# An antibody Fv against a Plesiomonas monooxygenase

The target is an antibiotic biosynthesis monooxygenase from Plesiomonas shigelloides. The site centres on a helical stretch rich in charged residues, flanked by loops and strand residues.

Target sequence: MQDIYIATFIFQKKEYDGEFYALDDKIADYAKQSEGYLGDESYENPQTGQLINLYYWQGKQGMEDVIHNKLHGEAKSKQARWLNGYQVTISKLEAAYNDGVLPHPLAHIKPR

Starting Fv: VH: QVQLQESGPGLVAPSQSLSITCTVSGFSLTKFYVNWVRQPPGKGLEWLGMIQNVGYIFYNSALKSRLSISKDNSKSQVFLKMNSLHTDDTARYYCARTSLSTLGYWGQGTTLTVSS VL: DIVLTQSPASLSASVGETVTITCRASGNIDHRLAWYQQKQGKSPQLLVYSAFALADGVPSRFSGSGSGTQYSLKINSLQPEDFGSYYCQHNYNHPLTFGGGTKLEIK

Folding the sequences together gives this model.
Amino acid sequence: MQDIYIATFIFQKKEYDGEFYALDDKIADYAKQSEGYLGDESYENPQTGQLINLYYWQGKQGMEDVIHNKLHGEAKSKQARWLNGYQVTISKLEAAYNDGVLPHPLAHIKPR
Amino acid sequence: QVQLQESGPGLVAPSQSLSITCTVSGFSLTKFYVNWVRQPPGKGLEWLGMIQNVGYIFYNSALKSRLSISKDNSKSQVFLKMNSLHTDDTARYYCARTSLSTLGYWGQGTTLTVSS
Amino acid sequence: DIVLTQSPASLSASVGETVTITCRASGNIDHRLAWYQQKQGKSPQLLVYSAFALADGVPSRFSGSGSGTQYSLKINSLQPEDFGSYYCQHNYNHPLTFGGGTKLEIK
């Protein structure tokens, strides 16, 4: 089994428009079809308004394809229109634990 | 190629229960959301609910007490159940996969008639 | 729940005419609106997402616009294949809801 990779995106909203949502929708569809895609989660911090998106892959090829693809490059070049800041982290999963109660993209992961 | 196909009983008596199966191919239920929509004869579309890839479920507010959505990822099947049927539940029932945050892929639908 | 009100409920037009269908939301949906076309006896098909973006394969004579609570679908130079029913639908929050539909008939 290949390692599991996690991309975490934190966005501080400035202003979203229809173009933002259309581009975000296309990137999300592309990601769902990428090699090794396991799922995604989205959370909003109610105190800051920041969006936090987490994407999960088995192996890193699909993740790298999404991060570097043409549509994602367009989002980066236009991000100053929509965002007052962002943070991206790339992680490799070390361990996962659960009690079987929460639906989650990694809920099925076996201990190493 | 993405495909969805609904199958159901066709005719059911009032007060009974409905069970419709959506069989999908060309995509994995572990990656994509599936929605249920119905359309009464000569009328508009009504969203019934959705099951997300990881298993969260959302329902039409007015119908929630009578609806149940579930799936079997290994069989590529999504299930719609509705209890306490009325003649007003007569409609064509569709399943549809989310694409571009909307309903991008639809099945052909299956007709349910609720009649004594 | 957000209610979508479409107008008109029905519309007659000739090939070559331009028509506009409107969709009003009961609260802000922030461009999270889709348009579908449904031909008689067929499943709906996505035309527009994110209020303005055309789905793949949709002719450029279709255009979507709007913001906030007011949205429109415009069809320039109607073709014979454009007659049928049109629905708006929001994906701003749950539950998703559809507009009541607009039936576009040949005059």
């Amino acid at each position: 089994m290949q390692d599991i990779y996690i991309a975490t995106f934190i966005f501080q909203k400035k202003e979203y428009d229809g173009e933002f949502y259309a581009l975000d929708d296309k990137i999300a569809d592309y990601a769902k079809q990428s090699e090794g895609y396991l799922g995604d989660e989205s959370y909003e911090n109610p105190q800051t308004g920041q969006l936090i998106n987490l994407y999960y892959w088995q192996g890193k090829q699909g993740m790298e394809d999404v991060i570097h693809n043409k549509l994602h490059g367009e989002a980066k070049s236009k991000q100053a229109r929509w965002l007052n800041g962002y943070q991206v982290t790339i992680s490799k999963l070390e361990a996962a634990y659960n009690d079987g109660v929460l639906p989650h993209p990694l809920a099925h992961i076996k201990p190493r | 190629q993405v495909q969805l196909q609904e199958s159901g009983p066709g005719l059911v008596a009032p007060s009974q229960s409905l069970s419709i199966t959506c069989t999908v191919s060309g995509f994995s239920l572990t990656k994509f959301y599936v929605n249920w929509v119905r359309q009464p004869p000569g009328k508009g579309l009504e969203w019934l609910g959705m099951i997300q890839n990881v298993g969260y479920i959302f329902y039409n507010s007015a119908l929630k007490s009578r609806l149940s959505i579930s799936k079997d990822n290994s069989k590529s099947q999504v299930f719609l159940k509705m209890n306490s049927l009325h003649t007003d539940d007569t409609a064509r029932y569709y399943c549809a996969r989310t694409s571009l945050s909307t309903l991008g892929y639809w099945g052909q639908g299956t007709t349910l008639t609720v009649s004594s | 729940d957000i209610v979508l009100t479409q107008s008109p409920a029905s519309l007659s037009a000739s090939v070559g005419e331009t028509v506009t269908i409107t969709c009003r939301a009961s609260g802000n949906i922030d461009h999270r609106l889709a348009w579908y076309q449904q031909k008689q006896g067929k499943s709906p098909q996505l035309l527009v997402y994110s209020a303005f973006a055309l789905a793949d394969g949709v002719p450029s004579r279709f255009s979507g616009s709007g913001s906030g609570t007011q949205y429109s679908l415009k069809i320039n130079s109607l073709q014979p294949e454009d007659f049928g029913s049109y629905y708006c639908q929001h994906n701003y929050n749950h539950p998703l809801t559809f507009g009541g539909g607009t039936k576009l008939e040949i005059k």

All structures and binding effects here are computed, and none has been tested experimentally. Numbering runs sequentially along each chain; binder residues carry VH or VL, and unprefixed residues are the target's.

At the outset, VH S99, VH L100 and VH S101 of CDR-H3 lie along D25, K26 and D29. VL covers the stretch from D17 to D25, CDR-H1 meets K32 and Y37, and CDR-H2 rests on the loop from P103 to P105. Each variant is built on the running best, initially this Fv.

## The helix face around A22 and D25

The change VL Y49→W with VL A53→G seems to hurt predicted binding badly. VL Y49, a framework residue, lies against A22 and D25, while VL A53 only grazes A22. The variant cannot be placed reliably on the target, so there are no new contacts to explain the loss.

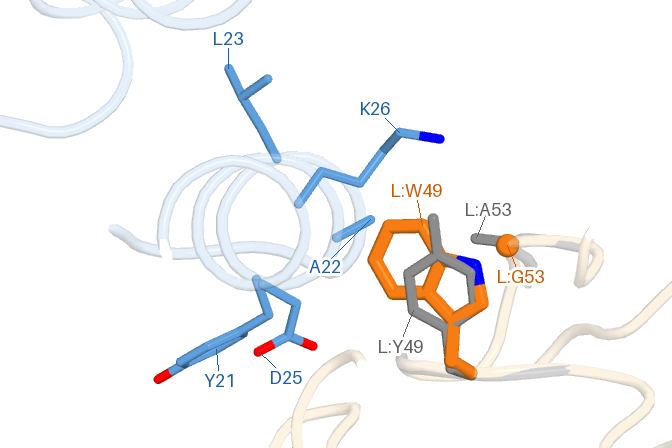
VL Y49→W and VL A53→G are overlaid on the earlier pose, with old side chains gray, new ones orange, and target Y21, A22, L23, D25 and K26 blue. Here and below, any dashes link polar atoms that lie close in one sampled model; some don't hold up in repeat predictions, and the text doesn't count them.

Consider VL R32→I with VL S50→E: predicted affinity falls far below the running best. VL R32 leans on Y21, and VL S50 nestles against Y21 and A22, hydrogen bonding to D25 and the A22 backbone. No dependable pose emerges, but adding a carboxylate beside D25 while removing a positive charge plausibly causes repulsion.

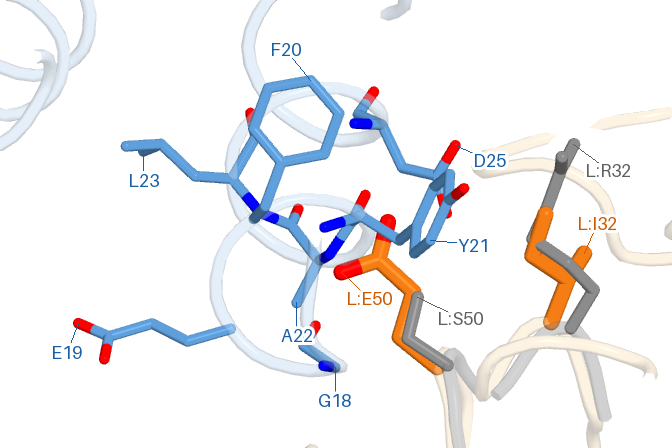
VL S50→E and VL R32→I are overlaid on the earlier pose near Y21, A22 and D25.

Following VH L100→H and VL F52→L, the modelled complex shows severely impaired binding. The original leucine spans D25, K26 and D29, and the phenylalanine covers G18, E19 and A22. Both replacements may offer the helix less nonpolar surface, though the new arrangement is too uncertain to confirm that.

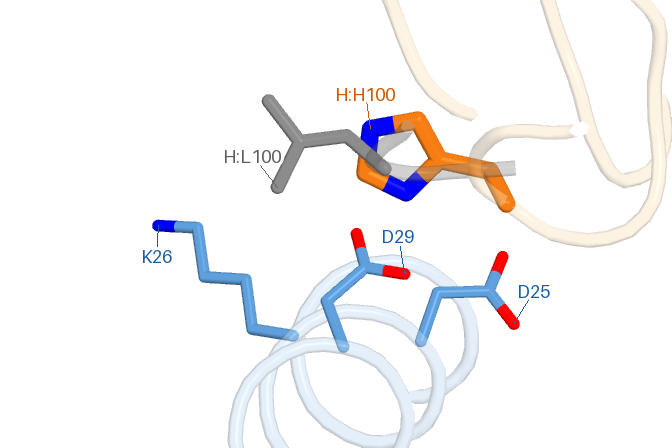
VH L100→H is shown with D25, K26 and D29.

With VH F32→N and VL Y49→K, the binder is expected to be much looser than the running best. This removes the rings resting on K32 and on A22 and D25, respectively. Lysine might in principle pair with D25, but no trustworthy pose supports that.

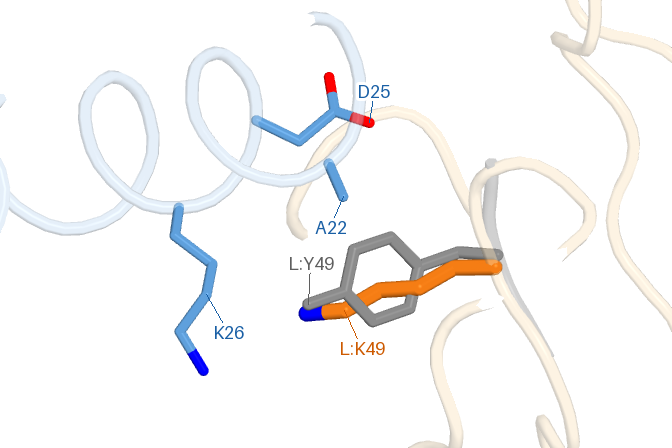
VL Y49→K is overlaid on the earlier pose beside A22, D25 and K26.

Relative to the running best, VH L100→K with VH S101→L is predicted to bind far worse, and its placement is unresolved. VH S101 hydrogen bonds to D25, which a leucine side chain cannot do. Any attraction between the new lysine and the acidic helix apparently fails to compensate. The starting Fv remains the running best.

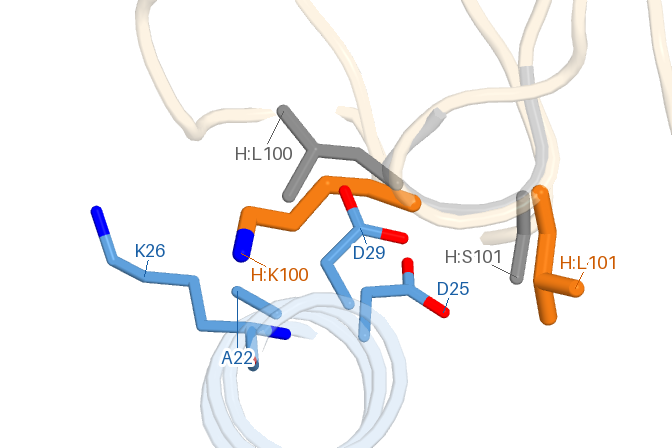
VH L100→K and VH S101→L are overlaid on the earlier pose with A22, D25, K26 and D29.

## The ends of the helix and its middle

The change VH K31→R with VL D30→E seems to help predicted binding, and both substitutions carry forward. VH R31 keeps the lysine's contact with Y37 and adds hydrogen bonds to the backbone of K32, Q33 and S34; guanidinium suits the exposed carbonyls at a helix end. VL E30 retains the hydrogen bond to Y21, now lies against that residue, and reaches K13 for a salt bridge. VH F32 also picks up Q33. Greater reach at unchanged charge may be the benefit, at either position or both.

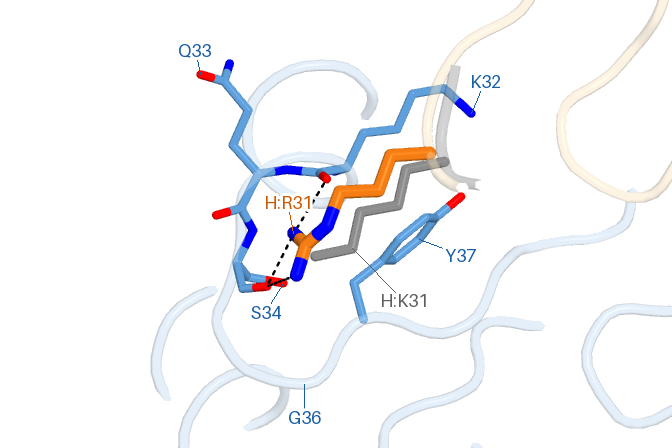
VH K31→R is shown with K32, Q33, S34, G36 and Y37.

Consider VH S101→T, VL S50→R and VL A53→L. Computed affinity is sharply lowered, with no reliable pose. Both serines hydrogen bond to D25, and the alanine sits at the edge of A22. Every replacement is larger, so crowding is a reasonable guess, even though arginine complements the charge of D25.

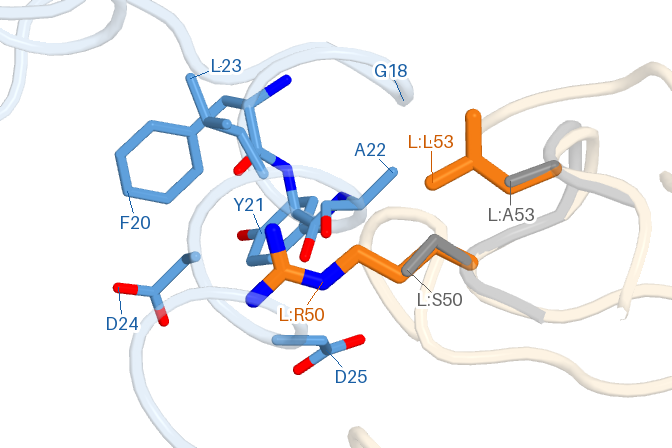
VL S50→R and VL A53→L are overlaid on the earlier pose around Y21, A22 and D25.

## The flanking loops and the CDR-H3 contact

Following VH Y56→W and VL H31→Y, the modelled complex shows improved binding, and this variant becomes the running best. VH W56 sits on P103 as the tyrosine did. VL Y31 keeps the histidine's contacts with D17 and G18 and extends to Y21. Nearby, VL R32 gains a salt bridge to D25, and VL Y49 settles against that aspartate. Larger rings probably cover the flanks better, although their contributions cannot be separated.

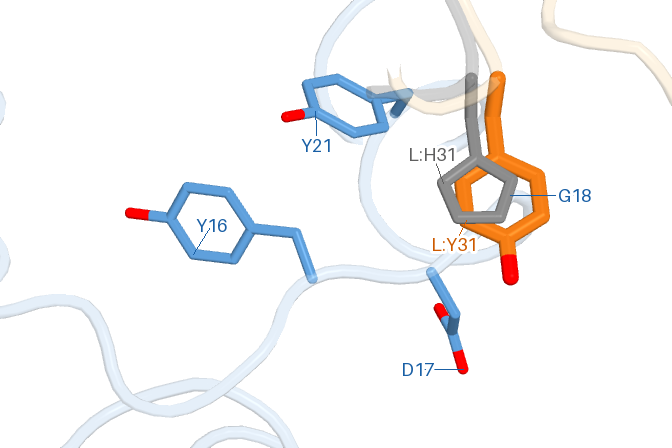
VL H31→Y is shown with Y16, D17, G18 and Y21.

With VH S28→P, VH R31→K and VH L100→F, the binder is predicted to be much looser. VH position 28 makes no lasting contact either way, and VH F100 keeps the leucine's partners. Returning to lysine preserves the Y37 contact but forfeits hydrogen bonds to the K32 and S34 backbone. VH F32 also loses Q33, and VL Y49 loses D25. This fits a useful role for the arginine without proving it.

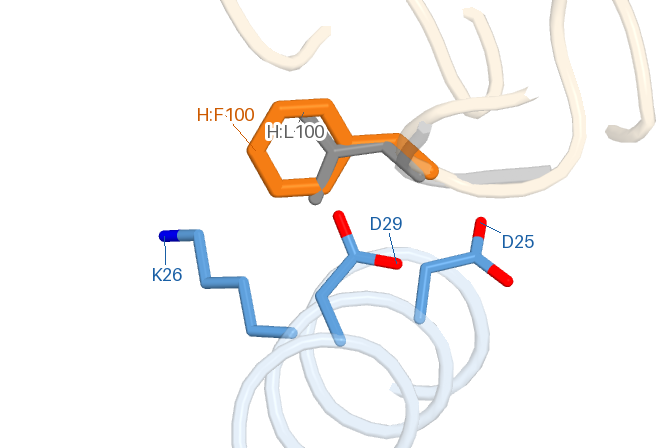
VH L100→F is shown with D25, K26 and D29.

Relative to the running best, the combination of VH S99→R, VL Y31→T and VL Y49→M is expected to bind far worse. It removes the hydroxyl that bonds to D29, the ring over D17, G18 and Y21, and the ring over A22 and D25. With no credible pose, the loss cannot be traced to any one of them.

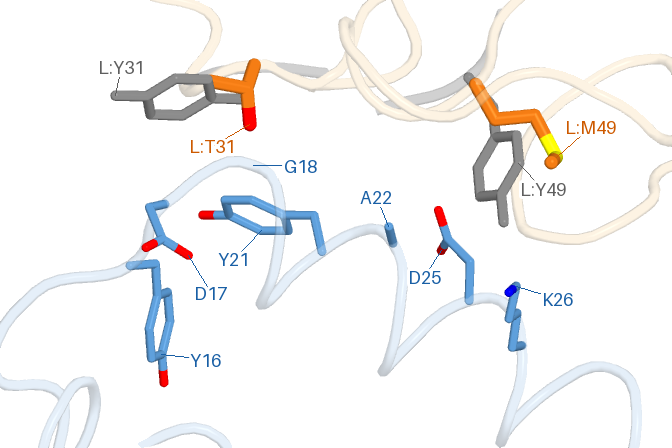
VL Y31→T and VL Y49→M are overlaid on the earlier pose near D17, G18, Y21, A22 and D25.

The change VH S101→H with VL S50→F seems to hurt computed binding greatly. Rings replace both serines that bond to D25, and the Fv finds no well-defined position. The likeliest reading is that this closely fitted polar spot has little room for bulk.

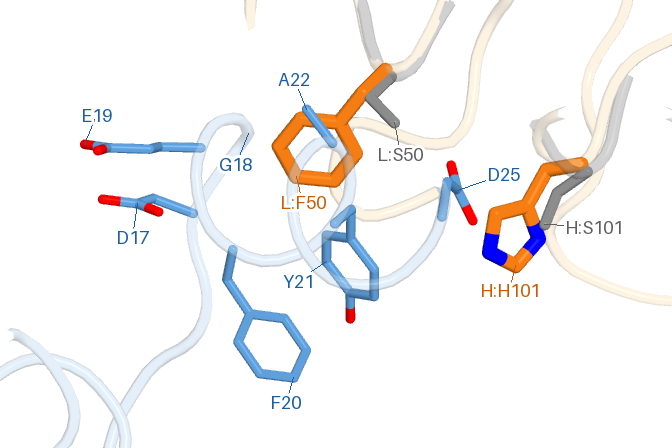
VL S50→F and VH S101→H are overlaid on the earlier pose near G18, Y21, A22 and D25.

Consider VH T30→R, VH L100→P and VL A53→G. Predicted affinity drops steeply. VH T30 brushes L38, whereas the arginine finds no steady partner; VL G53 still grazes A22. Proline keeps touching D25 and D29 but loses K26 and the backbone hydrogen bond to D29, as one would expect of a residue without an amide hydrogen. Farther off, VL E30 loses its bonds to K13 and Y21, and VL R32 its bridge to D25. New contacts, a VH R97 salt bridge to D29 and VL Y49 against K26, apparently do not offset this.

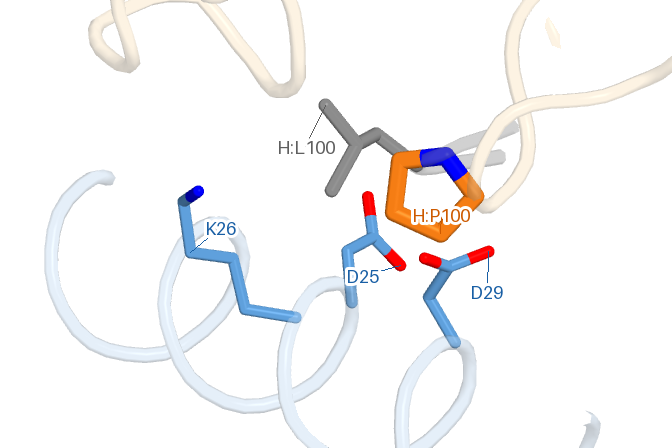
VH L100→P is shown with D25, K26 and D29.

## Around K32 and beneath CDR-L2

Following VH F32→Q, VH Y33→D and VL F52→I, the complex shows improved predicted binding, and all three join the running best. VH Y33 has no steady contact, but the aspartate forms a salt bridge with K32. VH Q32 only skims K32, where the phenylalanine lay against K32 and Q33, and VL I52 preserves the contact with G18. Meanwhile VH W56 gains L102 and VH V54 loses P103. The new charge pair is an attractive explanation, though it is not tested alone.

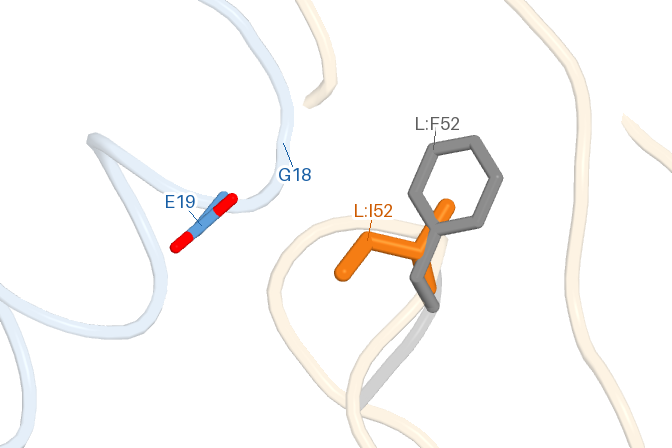
VL F52→I is shown with G18 and E19.

With VH D33→S and VL Y49→W, the binder is modelled as much looser than the running best. Serine gives up the K32 salt bridge. Tryptophan adds K26 to the tyrosine's contacts with A22 and D25, but neighbouring VL S50 trades its hydrogen bond to D25 for one to the G18 backbone. Either lost interaction could matter more than the extra surface covered.

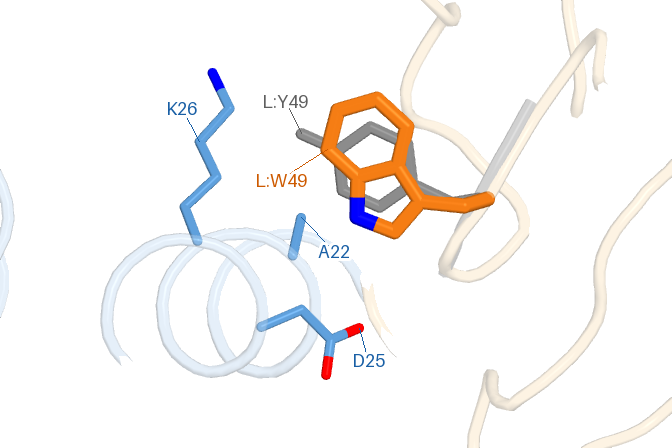
VL Y49→W is shown with A22, D25 and K26.

## The P103 loop and the D17 edge

Relative to the running best, the combination of VH W56→M, VH L100→R and VL A53→M is predicted to bind far worse. VH W56 by now covers L102 and P103 and hydrogen bonds to the P103 backbone, which methionine is ill suited to imitate. Longer side chains also replace the leucine on the helix and the alanine near A22. The pose is too uncertain to apportion the damage.

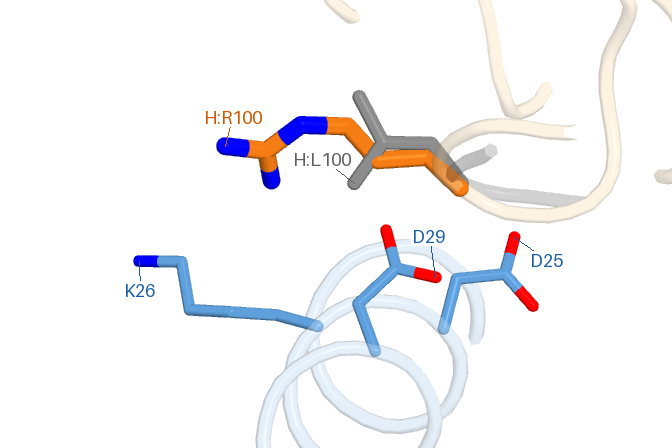
VH L100→R is shown with D25, K26 and D29.

The change VH G55→W with VL Y31→K seems to hurt badly, leaving the modelled Fv without a settled placement. The glycine just reaches P103, and tryptophan there may crowd the loop or strain CDR-H2. Lysine could complement D17, but it sacrifices the ring spanning D17, G18 and Y21.

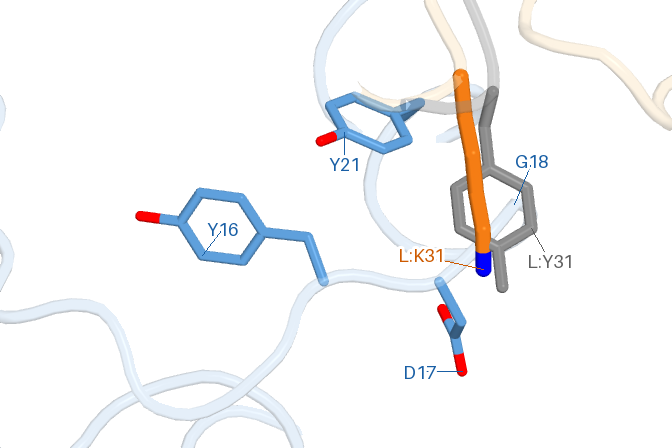
VL Y31→K is shown with Y16, D17, G18 and Y21.

Consider VH V54→Y, VH L100→H and VL Y31→T. Computed affinity is greatly lowered. VH Y54 adds P103 to the valine's contacts with H104 and P105. VH H100 keeps the backbone hydrogen bond to D29 and adds one from its side chain, but loses the leucine's packing along D25, K26 and D29. VL T31 stays on D17 and G18 and bonds to the G18 backbone, yet no longer reaches Y21. The added hydrogen bonds appear to be a poor exchange for the lost packing.

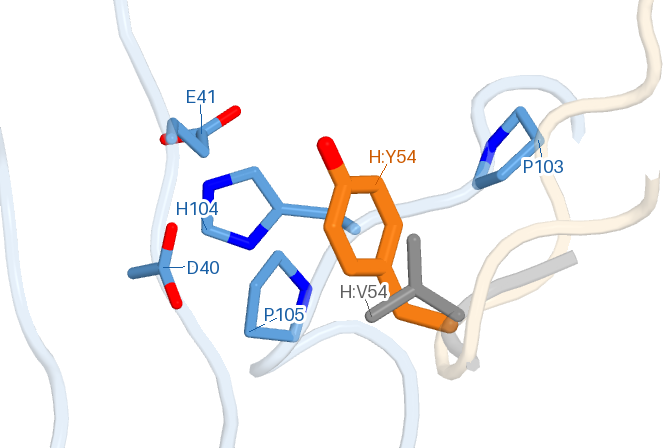
VH V54→Y is shown with D40, E41, P103, H104 and P105.

## The whole interface

The best design carries VH K31→R, VH F32→Q, VH Y33→D, VH Y56→W, VL D30→E, VL H31→Y and VL F52→I. It is predicted to bind far better than the starting Fv, with a confidently modelled interface.

Final Fv: VH: QVQLQESGPGLVAPSQSLSITCTVSGFSLTRQDVNWVRQPPGKGLEWLGMIQNVGWIFYNSALKSRLSISKDNSKSQVFLKMNSLHTDDTARYYCARTSLSTLGYWGQGTTLTVSS VL: DIVLTQSPASLSASVGETVTITCRASGNIEYRLAWYQQKQGKSPQLLVYSAIALADGVPSRFSGSGSGTQYSLKINSLQPEDFGSYYCQHNYNHPLTFGGGTKLEIK

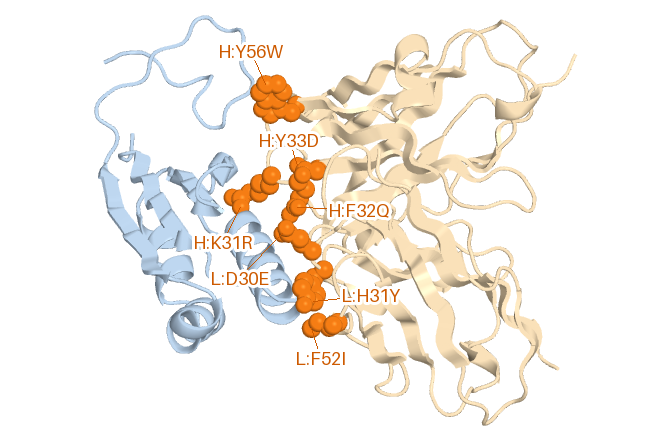
The final complex shows the target in pale blue and the binder in pale orange, with side chains that differ from the start as orange spheres.

At the centre, the predictions favor small hydroxyl side chains facing the aspartates: VL S50 and VH S101 at D25, and VH S99 at D29. Around them they favor aliphatic VH L100 along the helix, aromatic VL Y49 over A22, and positive VL R32 beside D25.

At the margins they favor acids that reach the target's lysines, VL E30 for K13 and VH D33 for K32, and the hydrogen bond donors of VH R31 at the helix end. Large rings suit VL Y31 by Y21 and VH W56 on P103, while aliphatic VH V54 and VL I52 suffice on P105 and G18.

Because substitutions always come in groups, these preferences are inferences. Together they argue against adding bulk or charge at the central serines, replacing VH L100 or VL Y49, and trading away the flanking rings, even for a positive charge that looks well matched to this acidic surface.